The target is immunity protein Imm1 from Amycolatopsis.

Target sequence: MLNAELFIDAAHEHRLRLLAERVVEQLRVAGFAVPATATEAGGVEVEVKKMRYAPGVFLHWYVHPSWIRQVVGHTIAGESDHPDTLRFGAVEAAMEEALVKVVQALGFTAHHHEYPDWSGWEVRDPAEEQETP

Starting binder: MSFVEFLERFGNVNDDGAEMRVRLERDGDDLYLRVVMKAADGDEEEFRIRLSPDPDEPVDENRVYQEIIKKWVKFRAAYKARRRRRR

Predicted structure:
Amino acid sequence: MLNAELFIDAAHEHRLRLLAERVVEQLRVAGFAVPATATEAGGVEVEVKKMRYAPGVFLHWYVHPSWIRQVVGHTIAGESDHPDTLRFGAVEAAMEEALVKVVQALGFTAHHHEYPDWSGWEVRDPAEEQETP
Amino acid sequence: MSFVEFLERFGNVNDDGAEMRVRLERDGDDLYLRVVMKAADGDEEEFRIRLSPDPDEPVDENRVYQEIIKKWVKFRAAYKARRRRRR
């Protein structure tokens, strides 16, 4: 299978990257930490997915690695009801909800997707969609 | 941590009626982790994590850990809630 058949074209990818830049800018103005590498620093990741079957701009929230290492330790030890693990679950859910609500308040739309390989929140700009009927 | 050590840590978790298994899966030139979660009441979820489009690039361990743990915590919380409601 050719790799070009797996990915969207360059013009479509460019539009997604411009959208992602606007989303990052607005989230930073709203007070979210959107670091260069959220998996290392904790915070928001705004990801451009260019796979043809599920392209888009997607939102992720990551805790700092020090916290996740603690939760991993509890999981491996068979202590999945540990207070640190339950607190992680509650915080992650709250931050995901807050992130979605904030992007909606900023004028974007948010759409939840579940695919066999991943799940997450897609962000779209309704003003951009109006310009490209 | 080596990829082998990662699999050893998450390969089999069994905790109070919920079980998670993680294993390496190859699909053509792509590598995935297949994660299967099963509960004692028969519920199960299954998903894959794509490790890299380029098999020579390092795995982002922090991303993989958080993706697995997010789903495990939710799966287990849902099972525990269903278990309480059976009374």

All structures and binding outcomes here are computed predictions, not laboratory measurements.

## Mutant 1

Q: Binder Phe10 touches target Val72, Arg48 pairs with target Asp117, and Arg76 meets target Ser80 and Asp81. How does p.Phe10Leu + p.Arg48Glu + p.Arg76Phe stack up against the start on predicted binding?

A: Ahead of it, becoming the best design so far. Leu10 spans target Val72, Thr75 and Ile76, Glu48 forms a backbone hydrogen bond with target Pro116, and Phe76 rests on target Ser80. Broader nonpolar packing may outweigh the lost salt bridges.

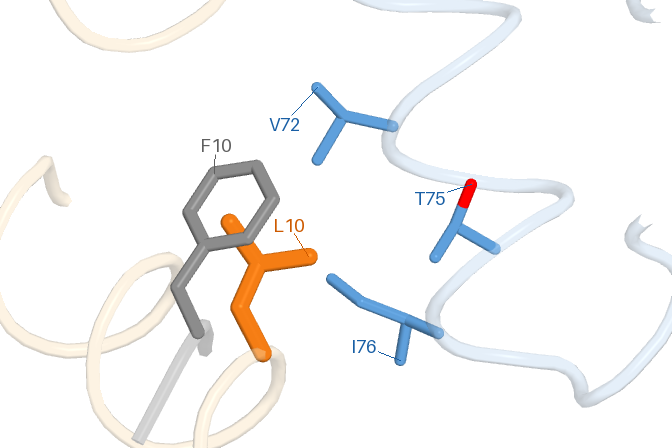
Binder p.Phe10Leu, old side chain gray and new orange, beside target Val72, Thr75 and Ile76 in blue. Dashes in these pictures mark polar contacts in a single prediction; the discussion ignores those that don't recur across predictions.

## Mutant 2

Q: Binder Arg9 and Leu10 touch target Ile76, while Asp15 hydrogen-bonds to target Ser80. Is the interaction likely to be reinforced by p.Arg9Tyr + p.Leu10Asp + p.Asp15Thr?

A: No, it is predicted to be badly undermined, and only improvements are carried forward. Thr15 lacks those hydrogen bonds, and Asp10 leaves the nonpolar patch, which probably suits its charge poorly.

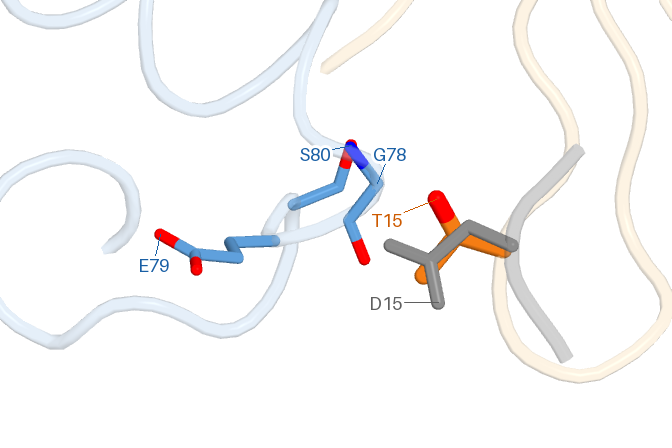
Binder p.Asp15Thr beside target Gly78, Glu79 and Ser80.

## Mutant 3

Q: Binder Leu10, Asp15 and Glu48 meet target Val72, Ser80 and Pro116, respectively. Is p.Leu10Tyr + p.Asp15Arg + p.Glu48Arg better, worse or the same for predicted binding?

A: Far worse. Tyr10 reaches only target Ile76, and Arg15 pairs with target Asp81 but loses the Ser80 hydrogen bonds. Either loss could be responsible.

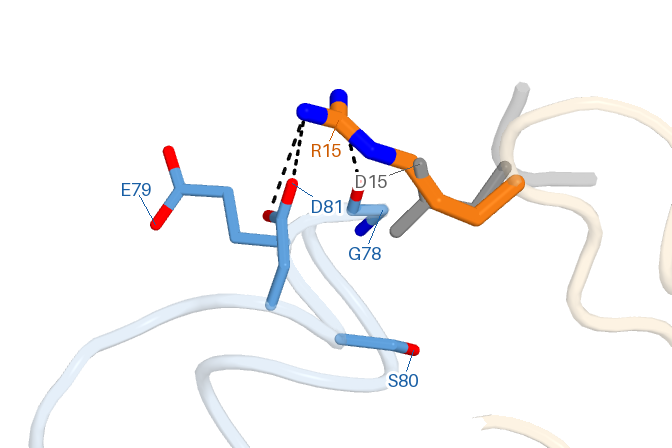
Binder p.Asp15Arg near target Gly78, Ser80 and Asp81.

## Mutant 4

Q: Binder Arg9 lies against target Ile76, and Glu48 bonds to target Pro116. Is p.Arg9Leu + p.Glu48Arg tolerated without loss of predicted affinity?

A: Yes, it even improves, and both swaps stay. Leu9 keeps the Ile76 contact, and the restored Arg48 touches target Asp117. Leucine plausibly suits its nonpolar neighbour, and arginine its acidic one.

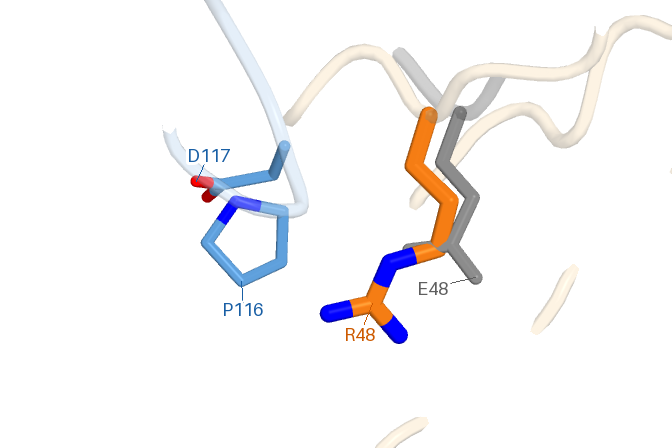
Binder p.Glu48Arg with target Pro116 and Asp117.

## Mutant 5

Q: Binder Leu10 touches target Val72 and Thr75; Ile69 sits among those and target Ile68, Val71 and Phe88; Lys71 grazes target Ser119. How does p.Leu10Met + p.Ile69Gln + p.Lys71Ser compare with the best design so far?

A: Roughly level on modelled binding, so it is set aside. Met10 touches target Thr75 and Ile76, while Ser71 makes no lasting contact. Gln69 retains much of the packing and hydrogen-bonds to target Thr75, perhaps offsetting its polarity.

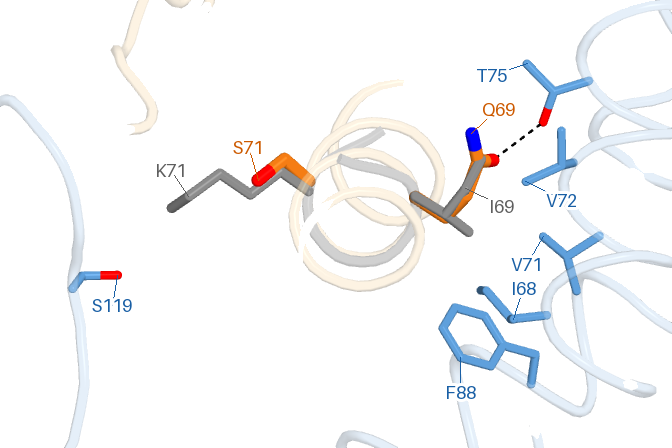
Binder p.Ile69Gln + p.Lys71Ser with target Ile68, Val72, Thr75 and Ser119.

## Mutant 6

Q: Binder Asp54 has no stable target partner, and Phe76 leans on target Ser80. Is p.Asp54Asn + p.Phe76Thr likely to reinforce the interaction?

A: No, a large weakening is predicted. Asn54 stays unengaged. Thr76 still touches target Ser80, but binder Trp72 loses its hydrogen bond there, suggesting that the phenylalanine ring supports this region.

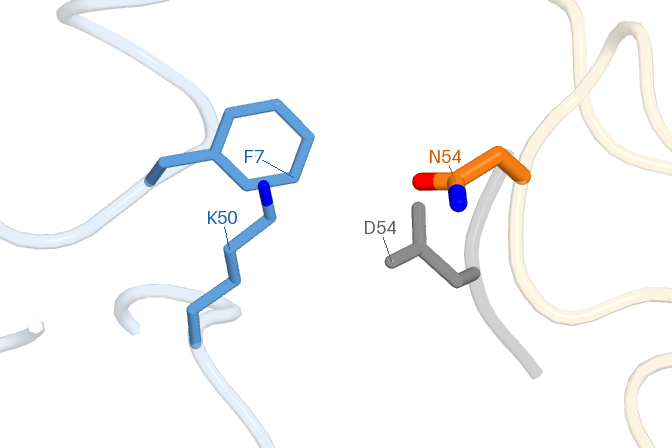
Binder p.Asp54Asn with target Phe7 and Lys50.

## Mutant 7

Q: Binder Leu9 and Phe76 touch target Ile76 and Ser80, respectively, and Gln66 bonds to target Val63's backbone. Is predicted binding better, worse or unchanged with p.Leu9Arg + p.Gln66His + p.Phe76Val?

A: Worse. Arg9 and His66 preserve their contacts, but Val76 only brushes target Ser80, making the lost ring a plausible cause.

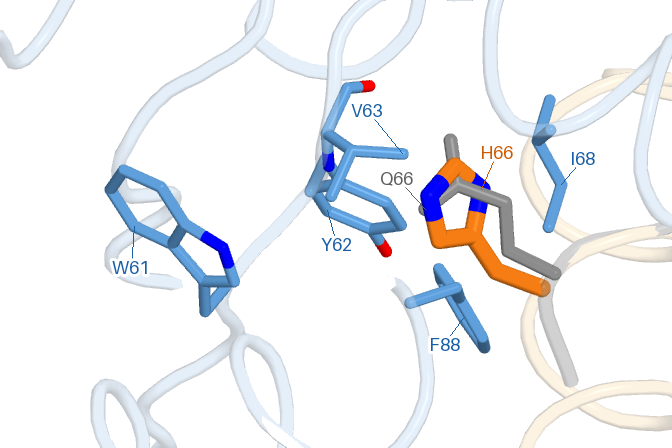
Binder p.Gln66His among target Tyr62, Val63 and Ile68.

## Mutant 8

Q: Binder Asp60 and Asn62 both hydrogen-bond to target Thr39. Is p.Asp60Tyr + p.Asn62Leu tolerated without loss of expected affinity?

A: No, predicted affinity falls. Both replacements lie against target Thr39 without hydrogen-bonding to it, so packing alone seems a poor substitute.

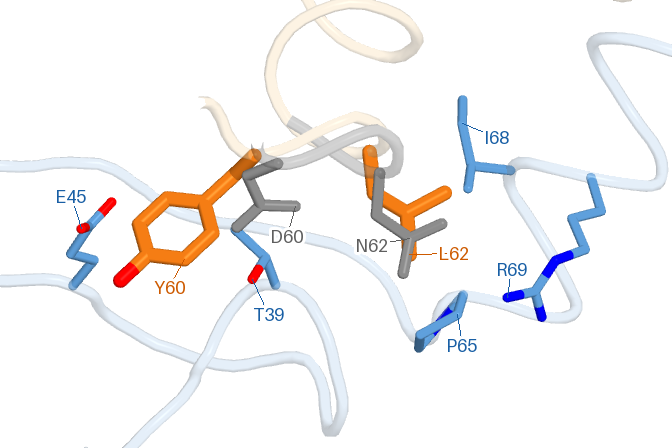
Binder p.Asp60Tyr + p.Asn62Leu near target Thr39 and Pro65.

## Mutant 9

Q: Binder Arg63 pairs with target Glu45, and Gln66 bonds to target Val63. Where does p.Arg63Glu + p.Gln66Glu stand against the best design so far?

A: Far behind on predicted binding. Both links vanish, Glu66 sits near target Glu92, and the binder shifts position. This acidic surface probably repels the added negative charges.

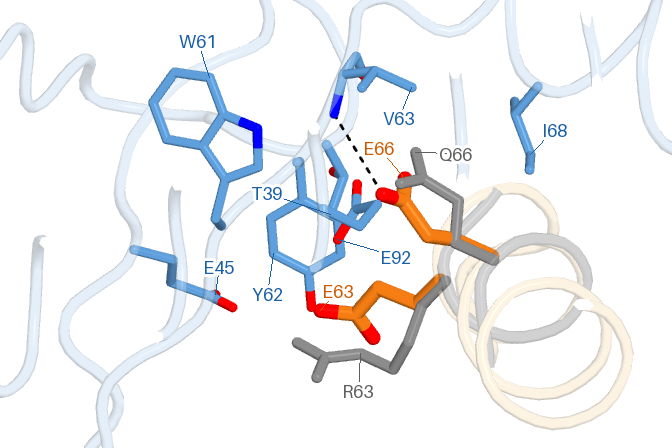
Binder p.Arg63Glu + p.Gln66Glu with target Glu45, Tyr62 and Glu92.

## Mutant 10

Q: Binder Tyr65 covers target Val72, Phe76 meets target Ser80, and Arg23 has no regular target contact. Should p.Arg23Glu + p.Tyr65His + p.Phe76Val strengthen the interaction?

A: No, it is expected to weaken greatly. His65 leaves target Val72 and merely skims Ile68, though Val76 still reaches target Ser80. Losing two large aromatic side chains probably thins the packing.

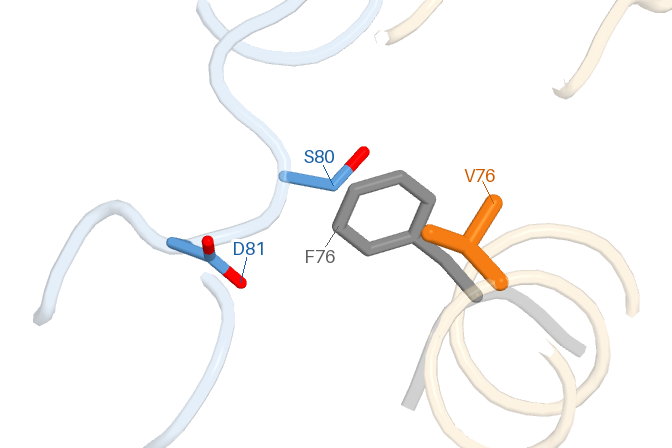
Binder p.Phe76Val beside target Ser80 and Asp81.

## Mutant 11

Q: Binder Arg50 and Arg63 pair with target Asp117 and Glu45, respectively, while Asp54 is unengaged. Is p.Arg50Met + p.Asp54Phe + p.Arg63Ile better, worse or the same for modelled binding?

A: Worse. Phe54 finds target Asn3, Leu6 and Phe7, and Ile63 touches target Thr39 and Tyr62, but this apparently cannot repay two lost salt bridges.

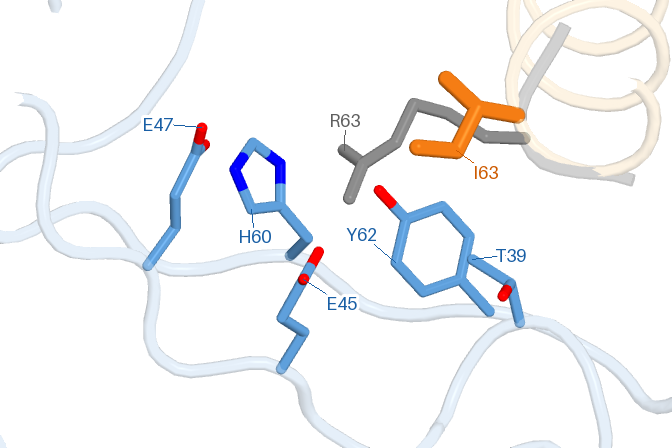
Binder p.Arg63Ile near target Thr39, Glu45 and Tyr62.

## Mutant 12

Q: Binder Asp60 and Asn62 bond to target Thr39, and Arg63 to target Glu45. Does predicted affinity hold up under p.Asp60Arg + p.Asn62Tyr + p.Arg63Tyr?

A: No, it drops. Arg60 pairs with target Glu45 and Glu47, and both tyrosines find packing partners. The missing hydrogen bonds to target Thr39 may matter more.

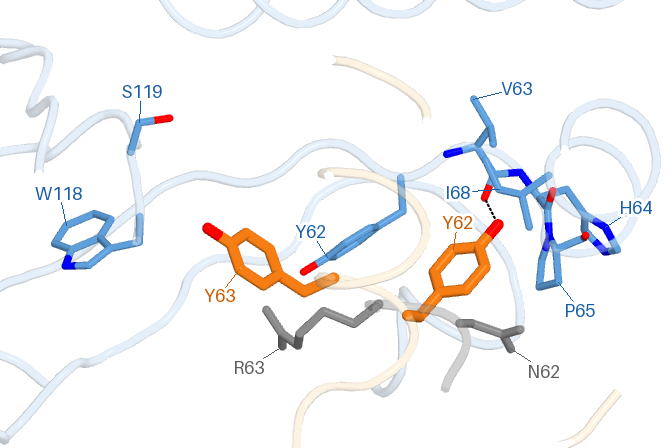
Binder p.Asn62Tyr + p.Arg63Tyr with target Tyr62, Val63 and Pro65.

## Mutant 13

Q: Binder Lys74 pairs with target Glu92 and Glu96, and Phe76 rests on target Ser80. How does p.Lys74Arg + p.Phe76Asn measure up to the best design so far?

A: Far behind on computed binding. Arg74 keeps both salt bridges, whereas Asn76 scarcely reaches target Ser80, again suggesting that the ring matters.

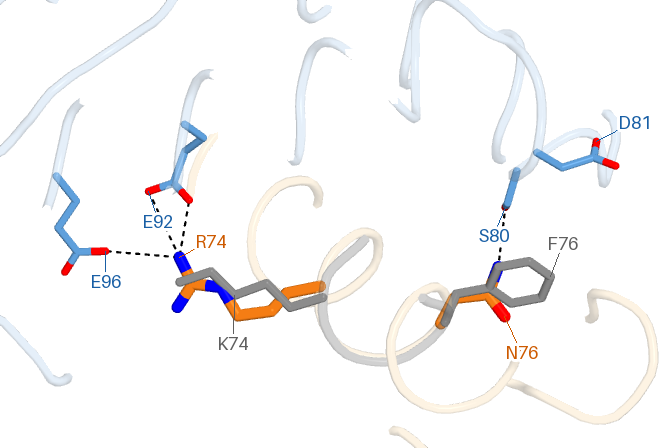
Binder p.Lys74Arg + p.Phe76Asn with target Ser80, Glu92 and Glu96.

## Mutant 14

Q: Binder Arg48, Arg63 and Lys70 meet target Asp117, Glu45 and Glu92, respectively. Is the interaction likely to gain from p.Arg48Leu + p.Arg63Asn + p.Lys70Leu?

A: No, a steep loss is predicted. Leu48 keeps its partner, Asn63 disengages, and Leu70 turns to target Ile68. Removing three positive charges probably spoils the match with the target's acids.

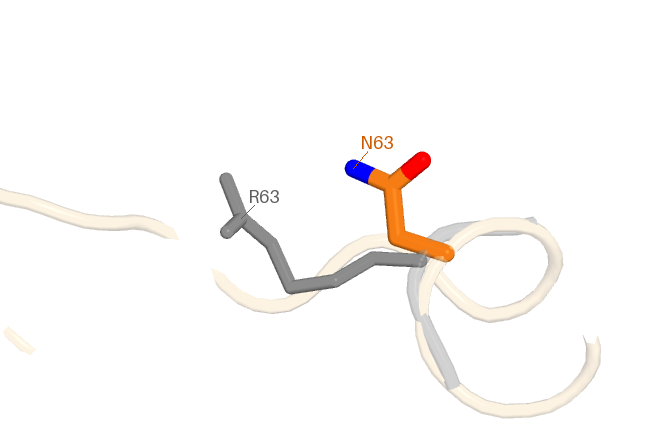
Binder p.Arg63Asn, with the old binder overlaid on the new pose and no target residue close enough to draw.

## Mutant 15

Q: Binder Asn62 bonds to target Thr39, Ile69 fills the patch around target Val72, and Lys70 touches target Glu92. Is p.Asn62Leu + p.Ile69Gly + p.Lys70Arg predicted to bind better, worse or equally?

A: Worse. Leu62 packs without its predecessor's hydrogen bond, and Gly69 and Arg70 make only faint contact. Glycine, lacking a side chain, presumably leaves a gap.

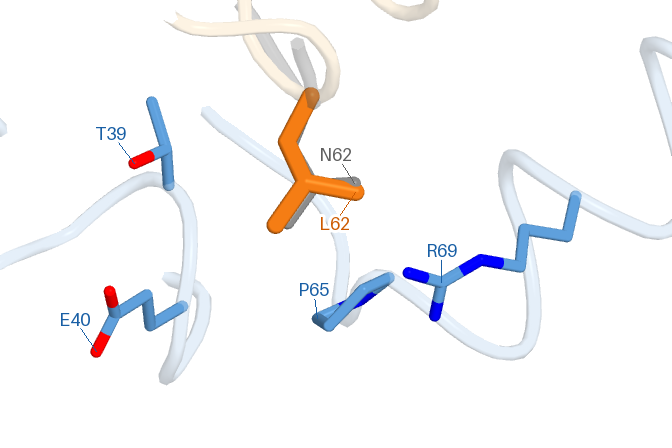
Binder p.Asn62Leu beside target Thr39, Glu40 and Pro65.

## Mutant 16

Q: Binder Leu9, Asp15 and Tyr32 meet target Ile76, the Gly78–Ser80 loop and Asp117, respectively. Is p.Leu9Glu + p.Asp15Gly + p.Tyr32Asn tolerated?

A: No, predicted affinity falls sharply. Glu9 puts charge against target Ile76, Asn32 loses contact, and Gly15 gives up the hydrogen bonds to the loop. All three may contribute.

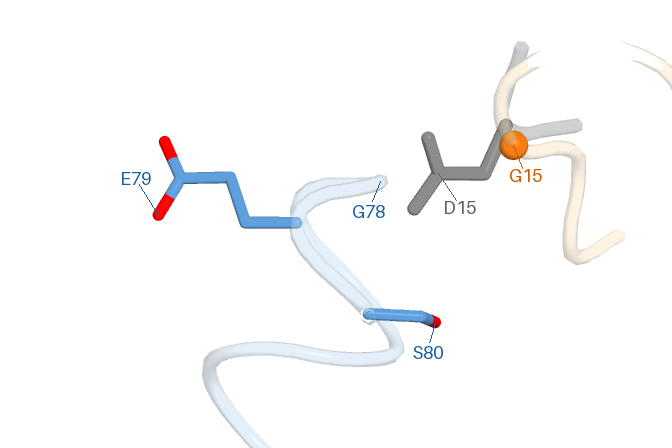
Binder p.Asp15Gly near target Gly78, Glu79 and Ser80.

## Mutant 17

Q: Binder Arg50, Ile69 and Phe76 engage target Asp117, the Val72 patch and Ser80, respectively. How does p.Arg50Thr + p.Ile69Met + p.Phe76Val fare against the best design so far?

A: Behind it on predicted binding. Met69 keeps isoleucine's partners, so the likelier costs are the salt bridge lost with Thr50 and the weak contact of Val76.

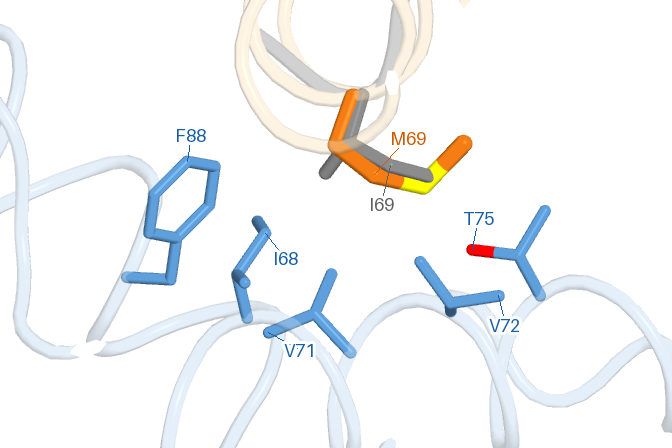
Binder p.Ile69Met among target Ile68, Val71, Val72, Thr75 and Phe88.

## Mutant 18

Q: Binder Phe6 touches target Val72 and Ile76, Pro55 is unengaged, and Gln66 meets target Tyr62, Val63 and Ile68. Is p.Phe6Ile + p.Pro55Glu + p.Gln66His likely to reinforce the interaction?

A: Yes, reinforcement is predicted, and all three swaps stay. Ile6 makes only light contact and Glu55 nothing lasting. His66 trades the hydrogen bond to target Val63 for packing against target Phe88. That may help, but His66 also appears in the weaker mutant 7, and no swap is tested alone.

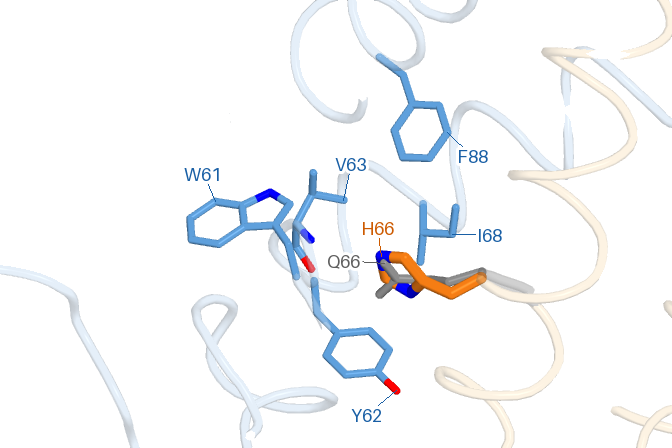
Binder p.Gln66His among target Tyr62, Ile68 and Phe88.

## Mutant 19

Q: Binder Tyr32 and Arg50 now just graze target Asp117 and Met51, respectively, and Met37 has no target partner. Is p.Tyr32Trp + p.Met37Leu + p.Arg50Phe better, worse or the same for predicted binding?

A: About the same, so it is not kept. Trp32 rests on target Asp117, while Leu37 and Phe50 are unengaged. These positions seem peripheral in this design.

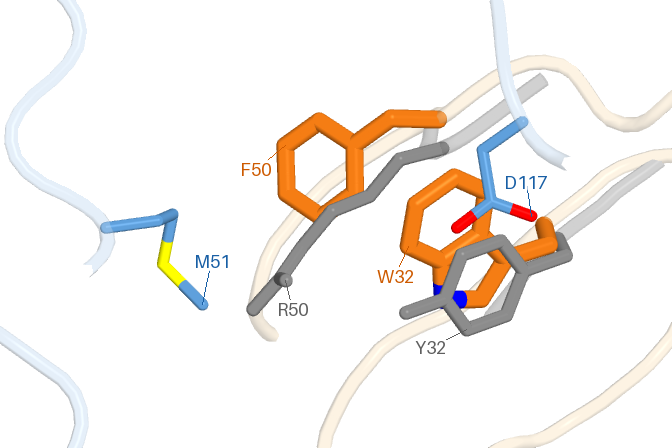
Binder p.Tyr32Trp + p.Arg50Phe with target Met51 and Asp117.

## What the target wants

The best design overall is mutant 18, predicted to bind far better than the start. Its net changes are p.Phe6Ile + p.Arg9Leu + p.Phe10Leu + p.Pro55Glu + p.Gln66His + p.Arg76Phe.

Final binder: MSFVEILELLGNVNDDGAEMRVRLERDGDDLYLRVVMKAADGDEEEFRIRLSPDEDEPVDENRVYHEIIKKWVKFFAAYKARRRRRR

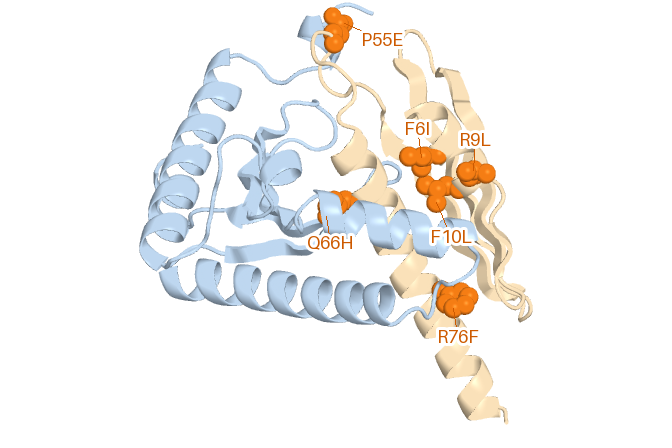
The final complex, target pale blue and binder pale orange, with side chains that differ from the start as orange spheres.

Because the swaps come in groups, each position's preference is an inference. The predictions favor nonpolar cover for the target helix spanning Ile68 to Ile76, supplied by binder Leu9, Leu10, Tyr65 and Ile69, although glutamine appears tolerable at 69. Nearby, binder His66 fits against target Tyr62, Ile68 and Phe88, and phenylalanine at binder 76 suits target Ser80.

Around this core, they favor hydrogen bonds from binder Asp15 and Trp72 to target Ser80, and from binder Asp60 and Asn62 to target Thr39. Positive binder Arg63 and Lys70 complement target Glu45 and Glu92.

On the binder, the predictions argue against acids at 10, 63 and 66, glycine at 69, small side chains at 76, and trading the polar links at 15, 60, 62 and 63 for bulk.